# Mutating a nanobody against a rhodanese domain-containing protein

Target sequence: MPEDLISKEEAVRKITSGDDVYIIDARSEEIYTEDSDQIMGAIHLPETIAHEVYMRLPKDKEYLIYTSKGKENESKRIADFFRKQGFTAYAINGGYEEWRDSALPIEPINASGTPLL

Starting nanobody sequence: QVKLEESGGGLVQAGGSLRLSCAASERPSGLKTWAWFRQAPGAEREFVAVIDWLIDIAYYADSVKGRFTISRDNAKVTVYLQMNNLKREDTAVYFCAVGGLLGFRTRESQYQYWGQGTQVTVSS

Backbone model:
Amino acid sequence: MPEDLISKEEAVRKITSGDDVYIIDARSEEIYTEDSDQIMGAIHLPETIAHEVYMRLPKDKEYLIYTSKGKENESKRIADFFRKQGFTAYAINGGYEEWRDSALPIEPINASGTPLL
Amino acid sequence: QVKLEESGGGLVQAGGSLRLSCAASERPSGLKTWAWFRQAPGAEREFVAVIDWLIDIAYYADSVKGRFTISRDNAKVTVYLQMNNLKREDTAVYFCAVGGLLGFRTRESQYQYWGQGTQVTVSS
Repeated sequence: MPEDLISKEEAVRKITSGDDVYIIDARSEEIYTEDSDQIMGAIHLPETIAHEVYMRLPKDKEYLIYTSKGKENESKRIADFFRKQGFTAYAINGGYEEWRDSALPIEPINASGTPLL
Repeated sequence: QVKLEESGGGLVQAGGSLRLSCAASERPSGLKTWAWFRQAPGAEREFVAVIDWLIDIAYYADSVKGRFTISRDNAKVTVYLQMNNLKREDTAVYFCAVGGLLGFRTRESQYQYWGQGTQVTVSS
């Protein structure tokens, strides 16, 4: 596996090991709203926003970045950008769809519909 | 139950400033993002600003960048919107919202709890 890629299995190991790991959902906003689900605990940070805010992100975390299946070049590009800026970052191979299809933890993007009470 | 209460709205001259507050009635467990939205008469409600509770970084709509600042006071469970250099286009009802998802969330559908809104009117 290339140095900037990580398997979904290794991502799970990092998440469960107690390391300070941030999962980054870098999918475009259009895709994000259409599918309505994400990897559990993911932080939405599309590529354009990542370029605006990276200087303020903590550098003592590991960043696991994913996009849609078939768009791994995008997550690798973002991971490479983060690494050039001094972050520890990897792209999750197989994207959101392989994670979901492996029955790994996911959550809905839209609010549950719980009323304000 | 969790209630959000906005305050600080009012009438202000163009070029002036206001500070909005949004206080939660209790610490909302599991809620990770706070946002301000606004709705002008006859318009759709639109995103203004968001702050992510985990990474504590703010993001703004292009129309308010450089003029508005979102911030929080953890001790008071309160989020603020400092609005400077106000324009007539900023006239709207401003809503505070909280949601359980992390990151830069700009869609209404991502927020579970909403305040009742506070009116901001900018006169020329």

The target is a rhodanese domain-containing protein from unclassified Candidatus Melainabacteria, and the binder is a 124-residue nanobody (VHH). All complexes described here are computed models, and all binding outcomes are predictions drawn from them. Numbering is sequential along each chain and follows no antibody scheme. Residues belong to the binder unless marked as the target's.

The site centers on a target loop containing I43, H44 and L45. In the starting design, CDR3 hydrogen-bonds to the backbone of this loop and also reaches target E29, I109 and A111. CDR2 covers a largely hydrophobic patch that includes target Y22, I49, V53 and L57. Each design mutates the parent sequence, meaning the best sequence up to that point.

## CDR3 at the central loop, and CDR1

G103K replaces a CDR3 glycine that only grazes target I43 and H44. On this prediction, G103K would make binding much weaker. The variant has no reliable modeled pose, but its neighbors suggest a cause. L102 and F104 both hydrogen-bond to the backbone of target H44, and a side chain between them may prevent that close approach.

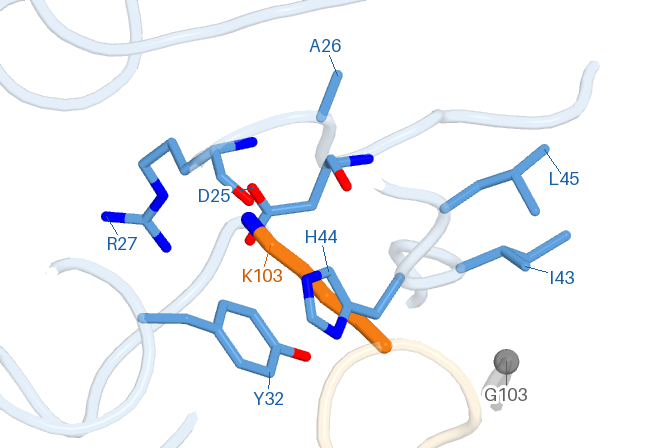
G103K laid onto the parent pose, with the old residue in gray, the new side chain in orange and target residues, including I43, H44 and L45, in blue. Throughout, dashed lines are the polar contacts of just the one model drawn; the discussion ignores those that don't recur across predictions.

P28T changes a CDR1 proline that has no persistent contact with the target. Per the model, P28T probably boosts affinity, and it joins the parent sequence. The threonine makes no lasting contact either, although the backbone of A58 in CDR2 gains a hydrogen bond to target R56. Local contacts do not explain the improvement, which may be an indirect effect of loop conformation.

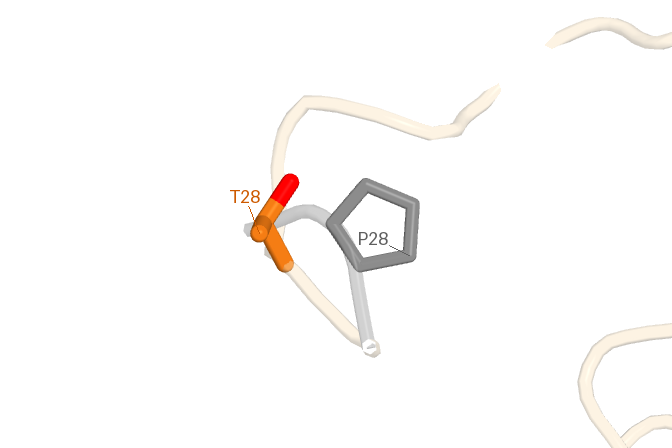
P28T in CDR1, with no target residue near enough to be drawn.

G103W puts tryptophan in place of the glycine beside target I43 and H44. In the model, the G103W variant looks like a far worse binder than the parent sequence. No dependable complex emerges. Since an aromatic ring fares as poorly as a charged chain, bulk or the loss of glycine's backbone freedom is a likelier cause than charge.

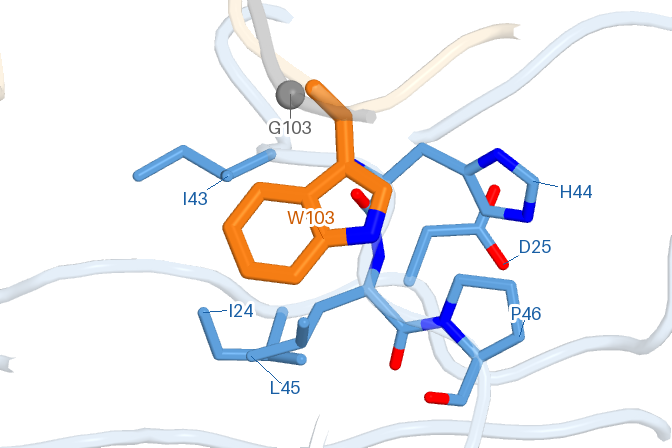
G103W laid onto the parent pose, near target D25, I43, H44 and L45.

## Side chains flanking the central loop

Y59R replaces a CDR2 tyrosine that rests against target I49. The binder with Y59R is expected to bind the target less avidly than the parent sequence. Arginine keeps that contact and adds a salt bridge to target E52, while F104 gains backbone hydrogen bonding to target H44. However, the bond from A58 to target R56 disappears. The new charge pair apparently cannot make up for an aromatic ring on this partly hydrophobic helix.

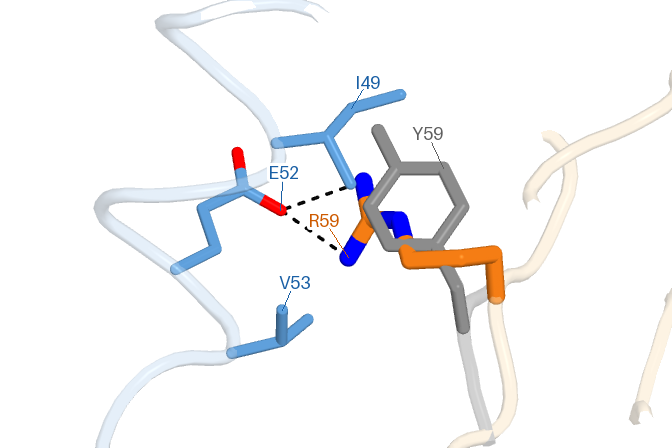
Y59R beside target I49, E52 and V53.

R105P alters a CDR3 arginine that hydrogen-bonds to target Q38 and the backbone of target A42, and lies against target H44. As a result of R105P, predicted affinity is lost. Proline holds no stable contact, and neighboring R107 loses a hydrogen bond to target E29. Packing also shifts in CDR2, and Q110 leaves target I109. The loss probably reflects the missing polar side chain, proline's constraint on the loop, or both.

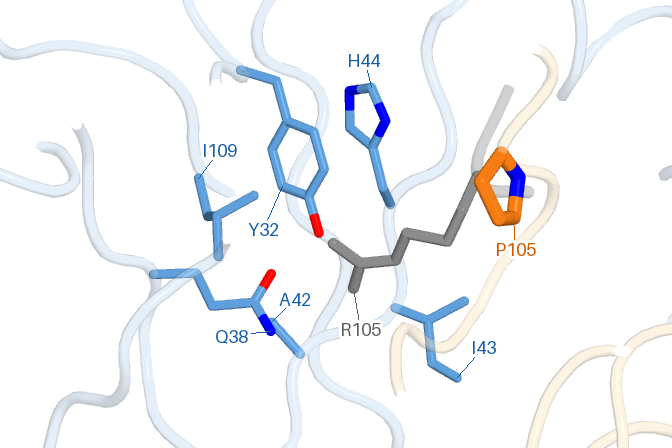
R105P with target Y32, Q38, A42 and H44.

Y111M exchanges a CDR3 tyrosine that makes only marginal contact with target A111. Adding Y111M to the binder is predicted to make binding much weaker. The variant cannot be placed on the target with confidence. So slight a contact does not account for this, and the ring may instead support the shape of CDR3.

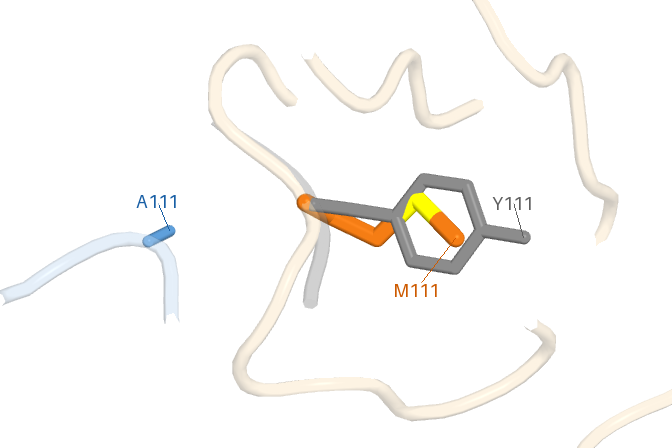
Y111M laid onto the parent pose, next to target A111.

Y59K substitutes lysine for the tyrosine that sits on target I49. On this prediction, Y59K would weaken binding greatly. The model finds no convincing pose. Both positive replacements do worse than tyrosine despite the nearby target E52, which suggests that a broad packing surface matters more here than a complementary charge.

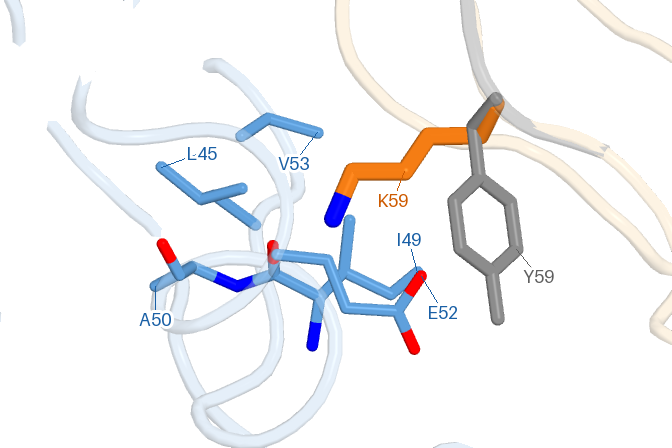
Y59K laid onto the parent pose, near target L45, I49, E52 and V53.

## CDR3 near target Y32 and T33

Q110L replaces a CDR3 glutamine that leans on target I109. Per the model, Q110L probably raises affinity for the target, and it is carried forward with P28T. The leucine settles against target Y32 and T33 instead. R105 gains both packing and a hydrogen bond with target Y32, giving up its bond to target A42. Y59 picks up target E52, while I55 loses target I43 and F104 loses target V53. A nonpolar side chain plausibly suits the tyrosine ring and threonine methyl group, though the wider rearrangement may contribute.

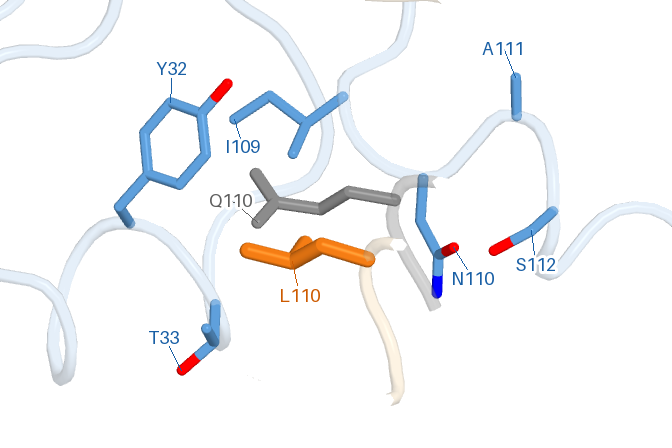
Q110L among target Y32, T33, I109 and A111.

S109K changes a CDR3 serine that has no consistent partner in the current parent sequence. The modeled S109K variant looks like neither a better nor a worse binder, so serine stays. Lysine lies against target T33 and hydrogen-bonds to its backbone. I55 also regains target I43, and D62 no longer sits close to the like-charged target E52. The cost of ordering a flexible lysine may offset these gains.

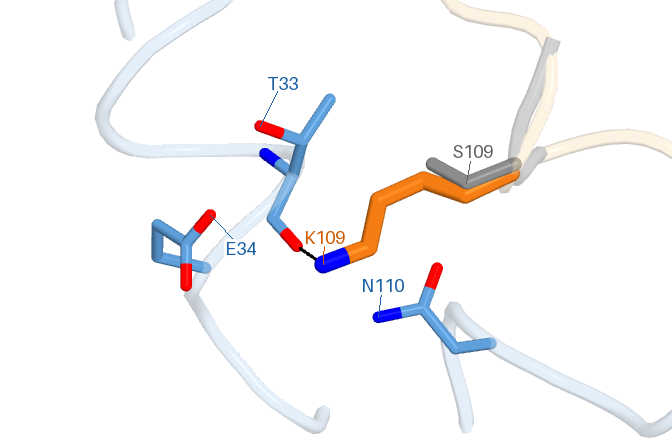
S109K near target T33, E34 and N110.

## The surface around target I43

I55L swaps a CDR2 isoleucine, which contacts target Y22, for its isomer. The binder with I55L is expected to bind more avidly than the parent sequence, and the mutation is retained. Leucine keeps target Y22 and also reaches target I43 and L57. Moving the branch one carbon farther from the backbone appears to fit this hydrophobic patch better without adding size.

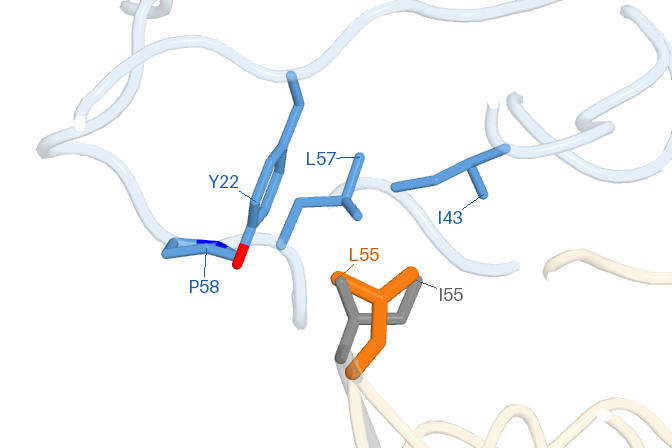
I55L with target Y22, I43, L57 and P58.

G103L introduces leucine at the glycine that brushes target I43 and H44. As a result of G103L, much of the predicted affinity is lost. Again there is no trustworthy pose. Charged, aromatic and aliphatic replacements all behave alike, consistent with a position that lacks room or needs glycine's backbone angles.

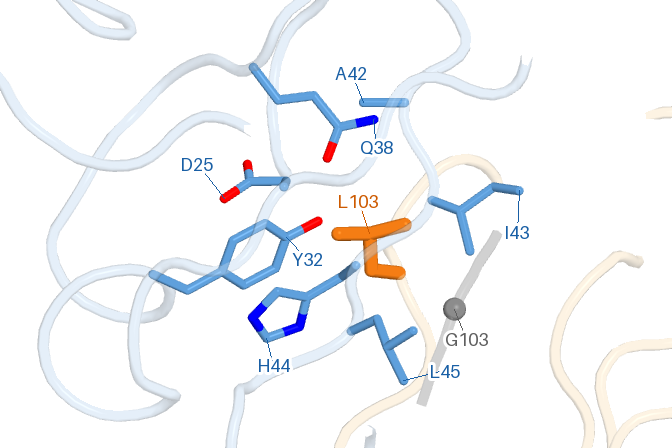
G103L laid onto the parent pose, near target Y32, Q38, I43 and H44.

L102I alters a CDR3 leucine that rests on target I43 and shares a backbone hydrogen bond with target H44. Adding L102I should, by the model, make binding far weaker. Isoleucine keeps both interactions, and only the packing of T106 against target E29 is lost, so the contacts hardly explain the size of the drop. Branching next to the backbone may strain this closely paired segment.

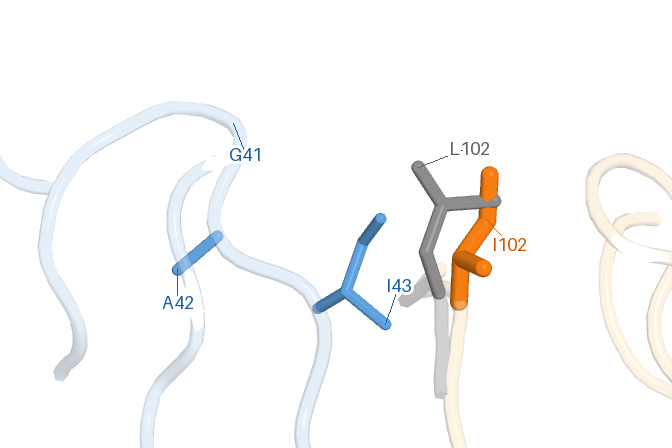
L102I beside target G41, A42 and I43.

## Along CDR3 and out to CDR1

S109K is now made in the parent sequence that carries I55L, where the serine lightly touches target A111. On this prediction, S109K would make binding essentially no different, and it is not kept. Lysine meets target T33, and its backbone hydrogen-bonds to that of target S112. In both backgrounds, extra contacts at this position bring no clear benefit.

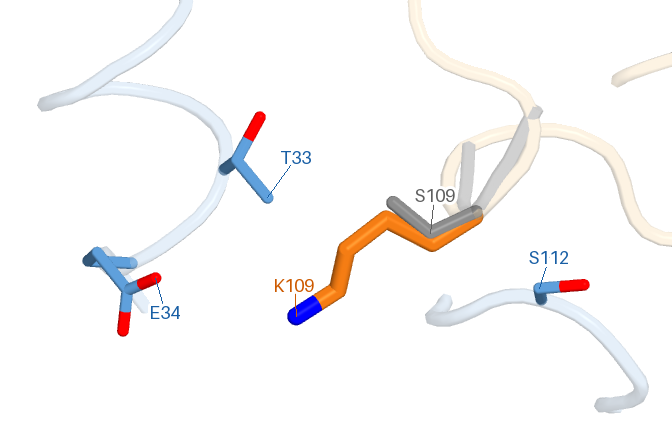
S109K near target T33, E34 and S112.

L102R places arginine at the leucine that contacts target I43 and the backbone of target H44. Per the model, L102R probably boosts affinity, and it enters the parent sequence. Arginine preserves both interactions, while L54 loses target Y22 and L55 loses target L57. No new contact accounts for the gain. Like leucine and unlike isoleucine, arginine is unbranched at the β-carbon, and its charge may suit a target that is acidic overall.

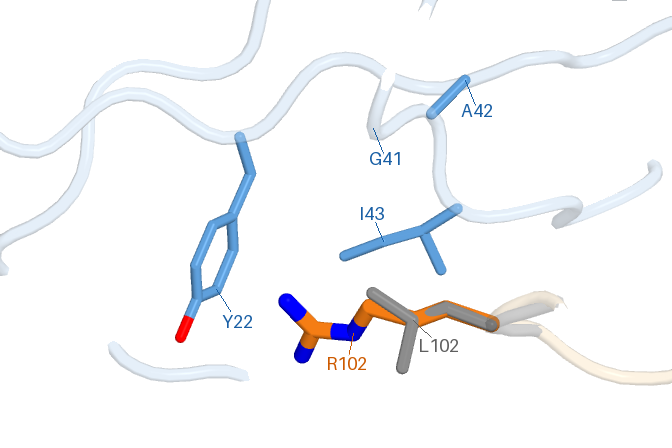
L102R with target Y22, G41, A42 and I43.

R107V shortens a CDR3 arginine that, in this parent sequence, lies against target E29. The R107V variant looks about equal to the parent in predicted binding and is not adopted. Valine maintains the packing, and its backbone hydrogen-bonds to the same glutamate. A positive charge therefore seems dispensable here.

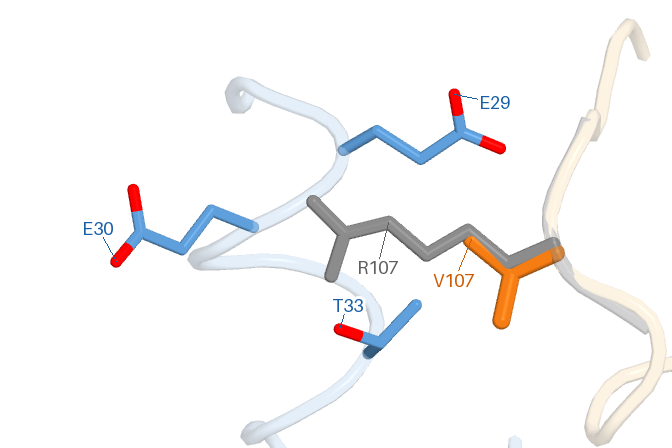
R107V beside target E29, E30 and T33.

G30S adds a small side chain to a CDR1 glycine with no sustained target contact. The binder with G30S is expected to bind about as avidly as the parent sequence, which stays unchanged. Serine just reaches target L116, and A58 loses its backbone bond to target R56. The position appears peripheral enough to tolerate serine.

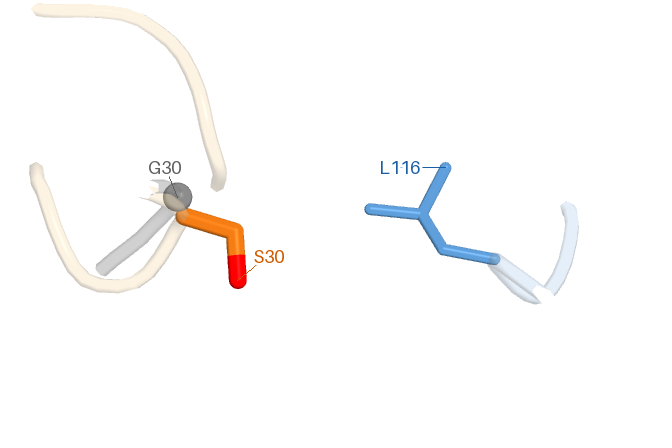
G30S near target L116.

F104G removes a CDR3 ring that nestles against target L45 and I49, at a residue whose backbone pairs with target H44. As a result of F104G, predicted affinity falls sharply. The model yields no credible bound arrangement. The ring probably anchors CDR3 on the hydrophobic surface, and a second glycine next to G103 may also loosen the loop.

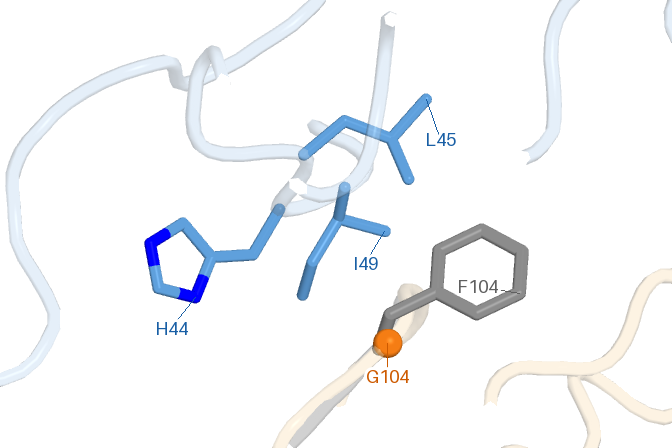
F104G laid onto the parent pose, with target H44, L45 and I49.

## The whole interface

The best design carries P28T+I55L+L102R+Q110L and is predicted to bind far better than the starting nanobody, with a confidently modeled interface.

Final sequence: QVKLEESGGGLVQAGGSLRLSCAASERTSGLKTWAWFRQAPGAEREFVAVIDWLLDIAYYADSVKGRFTISRDNAKVTVYLQMNNLKREDTAVYFCAVGGLRGFRTRESLYQYWGQGTQVTVSS

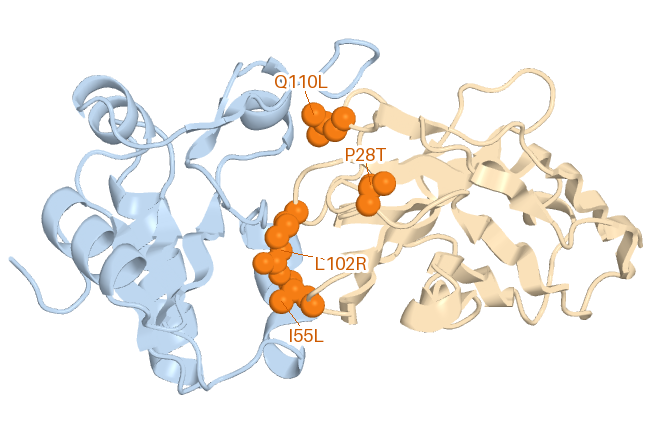
The final complex, with the target in pale blue, the binder in pale orange and the side chains of P28T+I55L+L102R+Q110L as orange spheres.

The predictions favor a binder whose CDR3 pairs with the backbone of target H44 through positions 102 and 104. At 102, arginine is preferred to leucine, and β-branched isoleucine is strongly disfavored. Glycine is favored at 103, and phenylalanine at 104 covers target L45 and I49. Farther along, R105 hydrogen-bonds to target Y32, T106 does so to target E29, and a nonpolar leucine at 110 suits target Y32 and T33.

On the CDR2 side, the models favor hydrophobic packing, with leucine at 55 against target Y22 and I43, and tyrosine at 59 across target I49, E52 and V53. I57 on target V53, R56 and L57, and the salt bridge from framework K65 to target E52, persist but are untested. In CDR1, threonine is preferred to proline at 28 despite making no steady contact.

The changes to avoid, on these predictions, are large side chains at 103, loss of the ring at 104 or 111, proline at 105 and positive residues at 59. The mutations tried at 30, 107 and 109 are tolerated without benefit, so an added contact alone is a poor guide to predicted affinity.